The target was a luciferase family protein from Gammaproteobacteria, possibly a single domain of it: MPLSAADTDEHAEYLATSVYQRILALMRGHSLMQRPPVESMDGLWLPHEREAVASFLGLAMVGGPDKIRAKLDVLLEQTDADELIFTCDMYEHEDRLRSYEILAQVAHG

The starting design was an 86-residue minibinder: HSRREDLLIFVQPMNPDVNVEELKYAFALALGGDPAEIDEFFEEEFQDYFERYEAAKEAGDVEAVLRIQREILEAMREAMRERRRQ

Predicted structure:
């Protein structure tokens, strides 16, 4: 499951645009070089491409601690999973570390 | 037991530029985030993986870098399953 966690939902959504751009590049057969986040995906994808990226992401968790906790609780109620594997494909090292910290806090605390 | 306490959570890094410190941090989620336990675990059982990882990074071998990240995840999952059986 893709993970993009930050201190706020708004910041997490901003950081997740790097992931959206990389999935879009994959669909277009373009370079998979990481791209920095952008304020909006407007003009970068067509409506059908936005839908395809959303389908590719599946059960992605994007948001602040409360949103991640709520999504995790729903997932655990709906599945018998004993293990969860997250991916974190954010552009900046420090933002990836913060996502890991948030996930650990939600999972353990 | 709460369902969350029995759950194993892992993070698979996807970026080939991730250094060894970030790899250890990503995998620490499965160990509960204790730095001393993380250092001991990774120094004794995973040293070969980290050496191969650094060599692949120095060689610019992106495919090998990403493959080794997945290999570490699989080894970590196996180790945590063994730990849970105690």
């Amino acid at each position: 499951m893709p993970l993009s966690a930050a201190d706020t939902d708004e910041h997490a959504e901003y950081l997740a645009t790097s992931v959206y751009q990389r999935i879009l590049a994959l669909m277009r057969g373009h370079s998979l070089m990481q791209r920095p986040p952008v304020e909006s995906m407007d003009g970068l994808w067509l409506p059908h491409e936005r839908e395809a990226v959303a389908s590719f992401l599946g059960l992605a968790m994007v948001g602040g601690p409360d949103k991640i906790r709520a999504k995790l609780d729903v997932l655990l109620e709906q599945t018998d999973a004993d293990e969860l594997i997250f991916t974190c494909d954010m552009y900046e090292h420090e933002d990836r570390l913060r996502s890991y910290e948030i996930l650990a806090q939600v999972a353990h605390g | 037991h709460s369902r969350r306490e029995d759950l194993l959570i892992f993070v698979q890094p996807m970026n080939p530029d991730v250094n060894v410190e970030e790899l250890k941090y990503a995998f620490a989620l499965a160990l509960g985030g204790d730095p001393a336990e993380i250092d001991e675990f990774f120094e004794e059982e995973f040293q070969d993986y980290f050496e191969r990882y650094e060599a692949a990074k120095e060689a610019g071998d992106v495919e090998a870098v990403l493959r080794i990240q997945r290999e570490i995840l699989e080894a970590m999952r196996e180790a945590m399953r063994e730990r849970r059986r105690q």

The site centered on the target strand running from E83 to T87. The binder laid its own strand alongside, with L8, F10 and Q12 making backbone hydrogen bonds to target D82, L84 and F86. The binder's first helix covered the target helix around Y100, its fourth helix reached target E83 and I85, and its N-terminal loop lay near target L76. All structures and outcomes here were computed rather than measured, so read every effect on binding as a prediction.

Each candidate was made from the baseline, meaning the best design so far. The first was R4K in the N-terminal loop, where arginine formed a salt bridge with target D73, hydrogen-bonded to the V106 backbone and touched A107. Predicted binding was about the same. Lysine only grazed target D80 and A81, suggesting that the arginine contacts were worth little overall, perhaps because the like charge of target R69 was nearby.

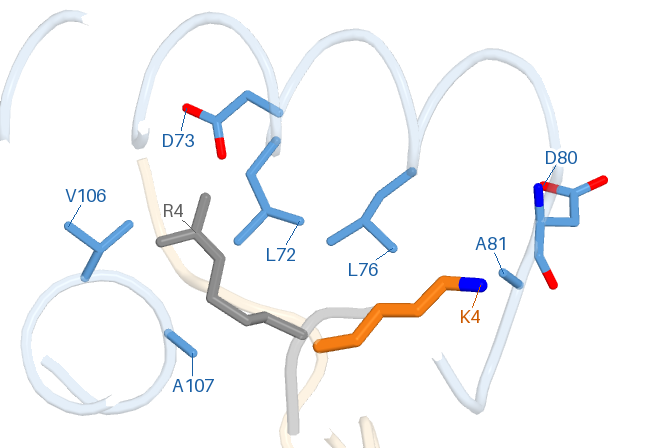
R4K near target D73, D80 and V106, with the old side chain in gray, the new one in orange and target residues in blue. In every panel, a dashed line is a polar contact in that particular model; only those that persist from model to model count as bonds in the text.

D6K+R77H changed a loop aspartate that brushed target D82 and a fourth-helix arginine that paired with target E83 and rested on I85. The result was a predicted loss. Lysine stayed peripheral, while histidine kept the I85 contact without the salt bridge. The missing charge pair was the likelier cause, although this candidate did not separate the mutations.

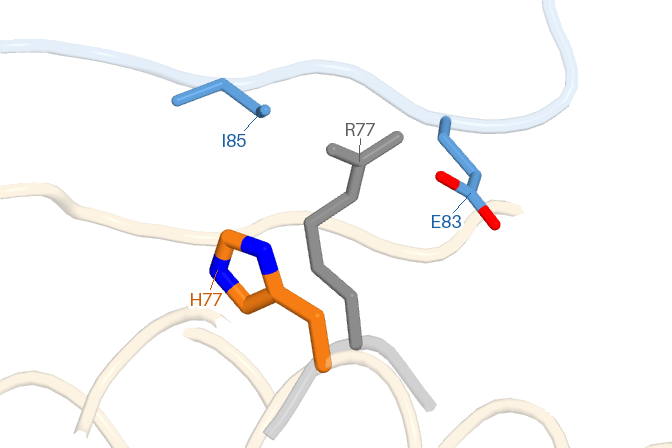
R77H beside target E83 and I85.

L7R+A30S replaced a loop leucine lying against target L76, D82, E83 and L84, plus a first-helix alanine with no lasting target contact. The prediction hardly moved. R7 hydrogen-bonded to the backbone of target L76, T79 and A81 but left E83 and L84, and S30 only skimmed target H108. New hydrogen bonds may have balanced lost packing.

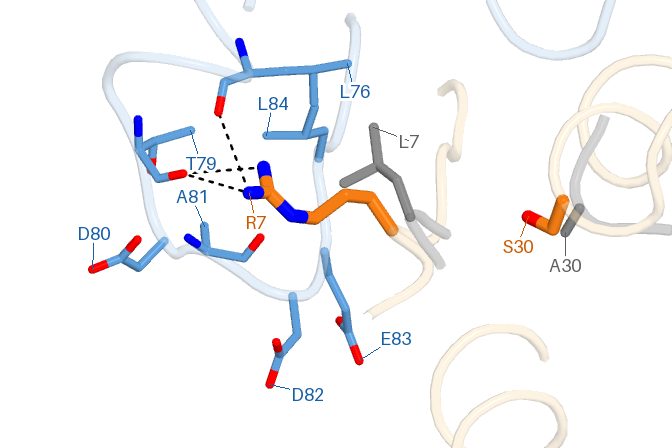
L7R+A30S, shown with target L76 and T79 through L84.

A26G removed a first-helix methyl group that sat against target Y100. This left predicted binding essentially unchanged. Glycine made only glancing contact with the ring, so the methyl apparently contributed little.

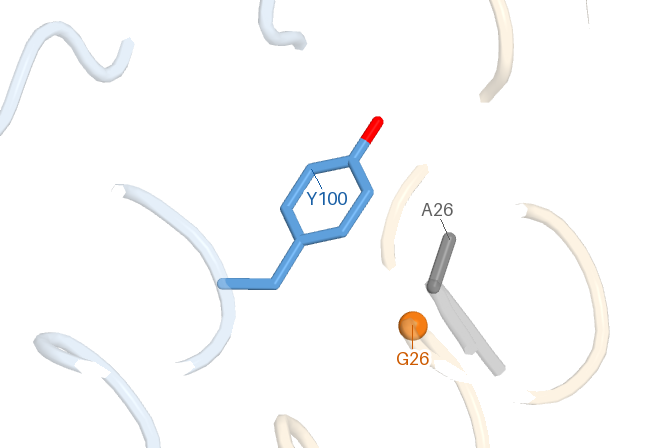
A26G next to target Y100.

F10K altered the middle of the binder strand, where phenylalanine touched target E83 and paired through its backbone with L84 and F86. A large predicted loss followed. The complex could not be modeled reliably, leaving no new contacts to interpret. Possibly the aromatic ring helped hold the strand in place.

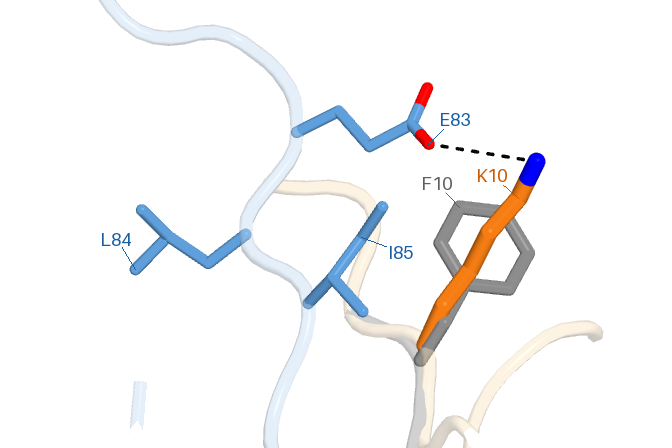
F10K with target E83, L84 and I85.

L7K returned to the leucine that contacted target L76 and D82 through L84. There was no appreciable predicted gain or loss. Lysine lay along target L76, A81 and D82 and hydrogen-bonded to the A81 backbone, so its long side chain seemed an adequate substitute.

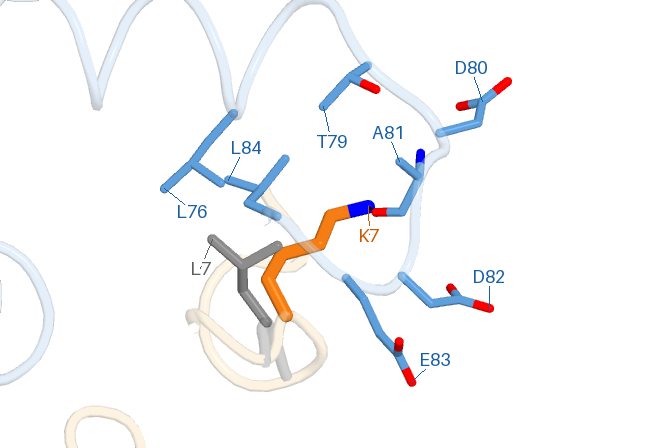
L7K near target L76, A81 and D82.

L7R+Y25H changed that same leucine along with a first-helix tyrosine, which touched target L97 and Y100 and hydrogen-bonded to E101. Predicted binding was stronger, and this became the baseline. R7 again bonded to the backbone of target L76, T79 and A81, while H25 kept only the L97 contact. Arginine suits the exposed carbonyls at a helix end, but L7R had been neutral alongside A30S. The gain could have come from Y25H or from the combination, and the contacts did not settle which.

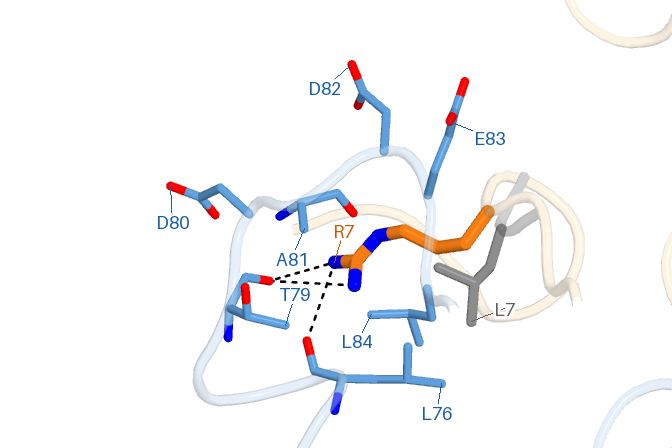
L7R beside target L76, T79 and A81.

R77H was then tried alone, at the arginine that bridged to target E83 and leaned on I85. Predicted binding was much weaker. Histidine still touched I85, but the salt bridge disappeared, as did the contact between binder L73 and target I85. A shorter, mostly neutral side chain probably could not supply the reach and charge needed here.

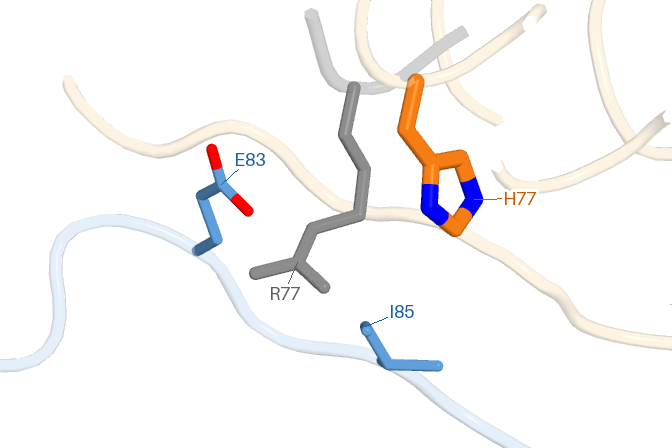
R77H with target E83 and I85.

R7E+L29F replaced the arginine bonded to the target backbone and a first-helix leucine that touched target Y100, L103 and A104. The pair gave a predicted loss. E7 lost the hydrogen bonds, as expected for a carboxylate facing carbonyls, while F29 left target Y100 and reached A107 and H108. Either change could have been responsible.

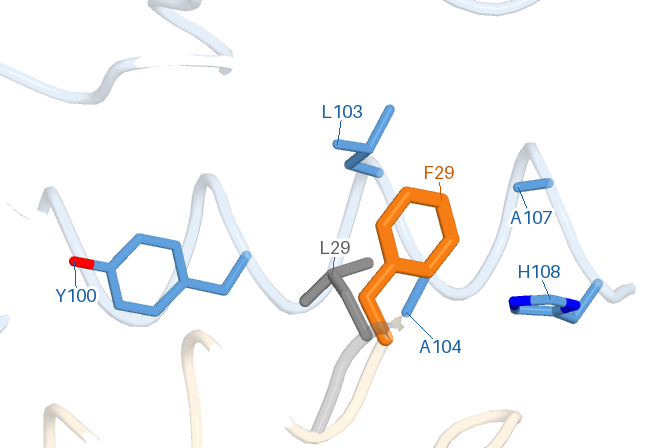
L29F among target Y100, L103, A104, A107 and H108.

F10H changed the strand phenylalanine, which in this baseline lay against target E83 and I85. The predicted loss was large. Histidine preserved the backbone pairing and added a hydrogen bond to E83, but binder L73 and R77 both came away from target I85. Taken with F10K, this suggested that a hydrophobic ring here supported the packing of the fourth helix.

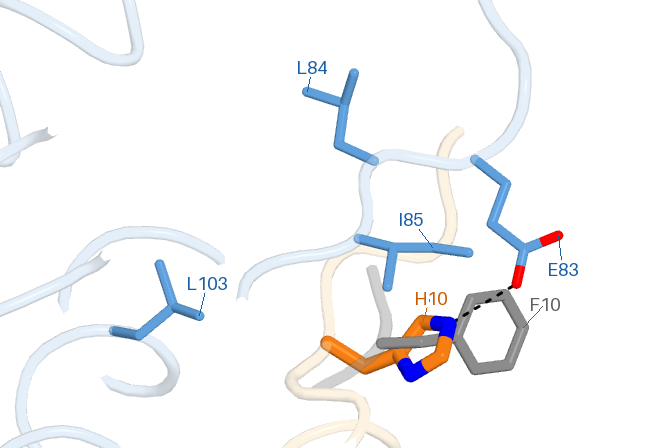
F10H near target E83, L84, I85 and L103.

Q12E put a charge on the strand residue whose backbone paired with target F86. Predicted binding weakened. The pairing survived, so the contacts offered no explanation, though partly burying a carboxylate may have been costly.

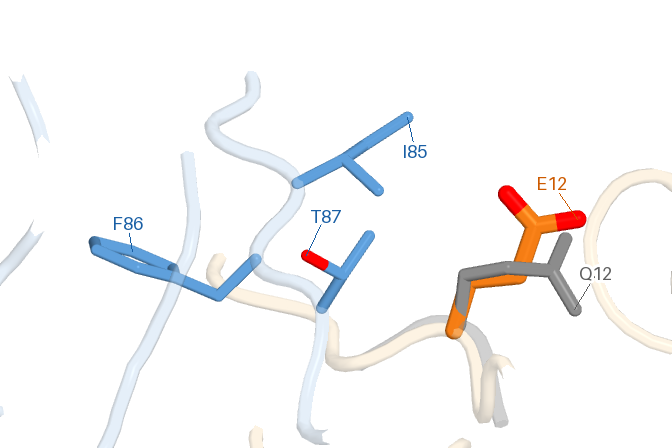
Q12E alongside target I85, F86 and T87.

R77E reversed the charge of the arginine contacting target E83 and I85. This produced a large predicted loss. Glutamate held no stable contact with the target, and binder A26 and L29 lost touch with target Y100. Repulsion from E83 was a plausible cause, consistent with the need for positive charge suggested by R77H.

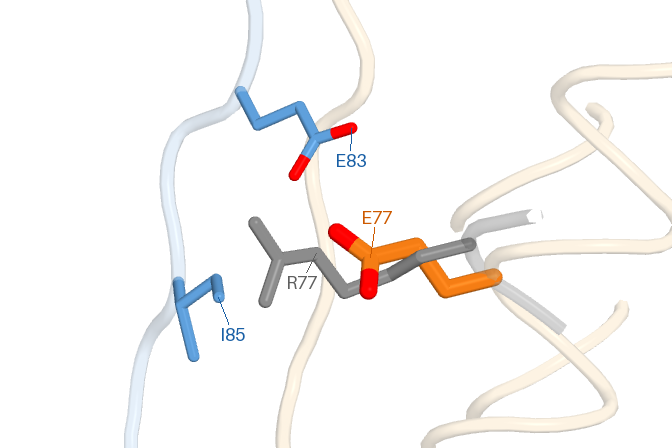
R77E shown with target E83 and I85.

D17M changed an aspartate in the loop after the binder strand, where it had no persistent target contact. Predicted binding fell sharply. Methionine had no such contact either, so the interface did not explain the result. The aspartate may have stabilized the loop or favored the positive charge of target R96.

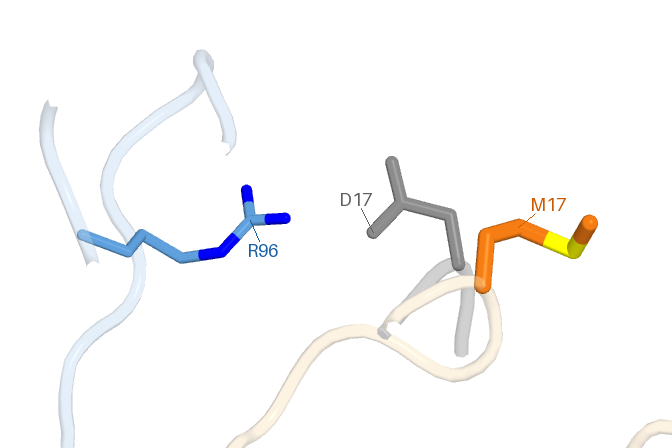
D17M and target R96.

R7Y+N15W replaced the backbone-bonding arginine and a loop asparagine that hydrogen-bonded to target Q34 and touched R96. Binding was predicted to be far weaker. Y7 retained only contact with target L76, whereas W15 spread over target R22, Q34, D89 and R96 and hydrogen-bonded to D89. Lost arginine bonds or awkward tryptophan bulk might have outweighed those additions.

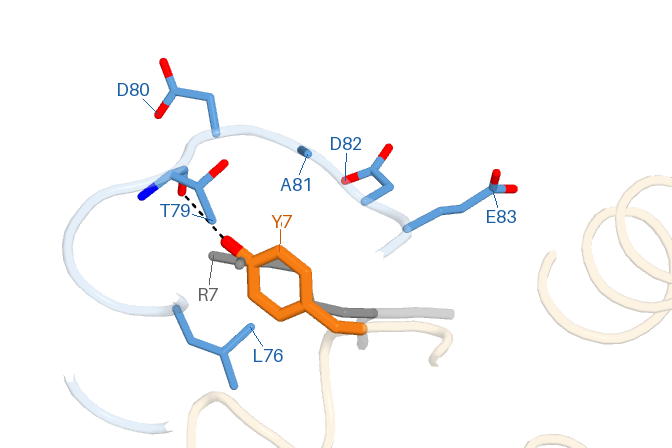
R7Y near target L76, T79 and A81.

L73W enlarged a fourth-helix leucine resting on target I85. The outcome was a large predicted loss. Tryptophan did not settle against the target, and binder R4 lost its contacts with target D73, L76 and V106. The ring was probably too bulky and shifted how the binder sat.

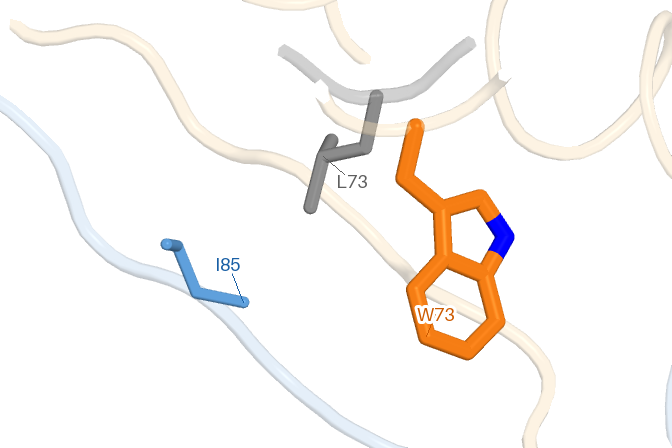
L73W beside target I85.

R4Q neutralized the loop arginine that paired with target D73, touched L76 and A107, and bonded to the V106 backbone. Predicted binding stayed level. Glutamine kept the packing and hydrogen-bonded to the backbone of both V106 and A107. As with R4K, the salt bridge looked dispensable.

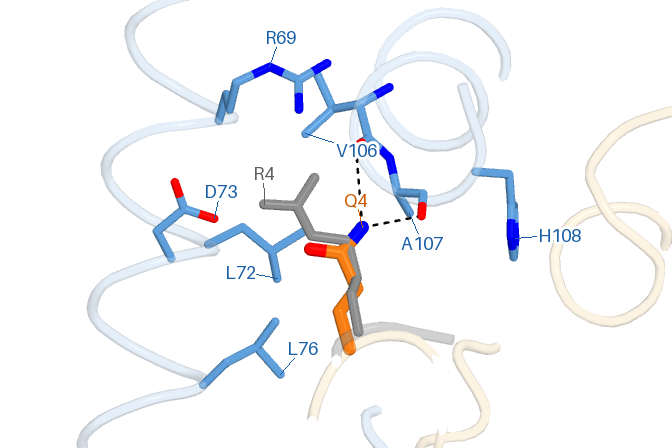
R4Q among target D73, L76, V106 and A107.

E22D+H25R altered the first helix. Binder E22 had hydrogen-bonded to target H93 and Y100, formed a salt bridge with R96 and packed against these residues and L97, while binder H25 touched target L97. Predicted binding dropped steeply. D22 kept the polar bonds but packed only against H93, and R25 still touched L97. The shorter acid may have fitted poorly, or the added positive charge may have been unfavorable, but neither was tested alone.

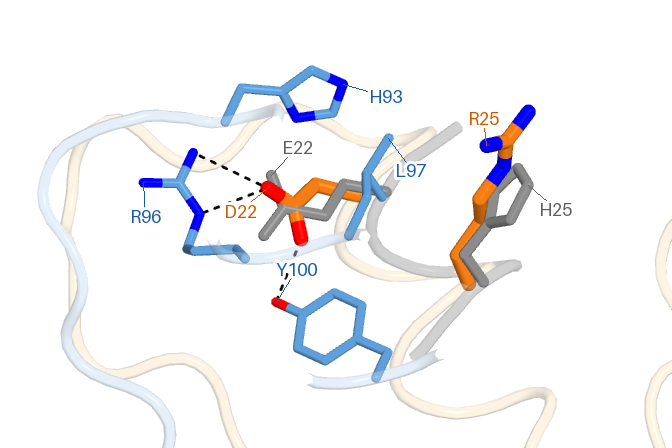
E22D+H25R with target H93, R96, L97 and Y100.

L29V shortened the first-helix leucine that sat against target Y100, L103 and A104 and bonded through its backbone to H108. It brought a predicted gain and was carried forward. Valine preserved all those contacts, while binder I9 now also reached target L72, L103 and A107. The smaller side chain may have let the strand settle further into this hydrophobic patch.

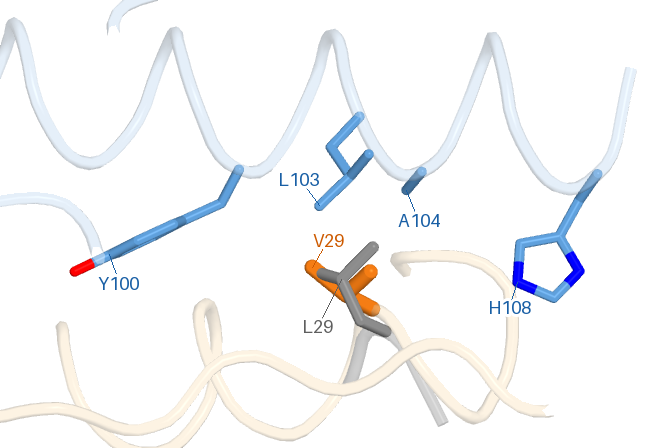
L29V among target Y100, L103, A104 and H108.

The best design overall carried L7R+Y25H+L29V, with a confidently modeled interface and much stronger predicted binding than the start: HSRREDRLIFVQPMNPDVNVEELKHAFAVALGGDPAEIDEFFEEEFQDYFERYEAAKEAGDVEAVLRIQREILEAMREAMRERRRQ

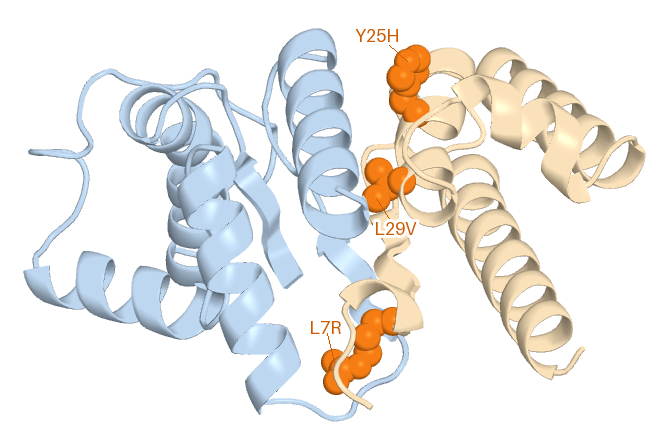
The final complex, with the target in pale blue, the binder in pale orange and the side chains of L7R+Y25H+L29V as orange spheres.

Against this target, the predictions favored a binder strand from L8 to Q12 paired with target D82 through F86, with phenylalanine at binder position 10 and I9 facing the hydrophobic patch. In the fourth helix, they favored leucine at 73 against target I85 and a long, positive arginine at 77 reaching target E83. In the first helix, they favored a compact hydrophobic valine at 29, with E22 and H25 facing the target helix from H93 to Y100. Arginine at binder position 7 suited the target backbone, although its predicted gain appeared only together with Y25H.

Binder positions 4 and 26 tolerated the mutations tried. The predictions argued against polar residues at 10, losing the positive charge at 77, tryptophan at 73 and glutamate at 12. They also favored keeping binder D17, even though it made no lasting contact with the target.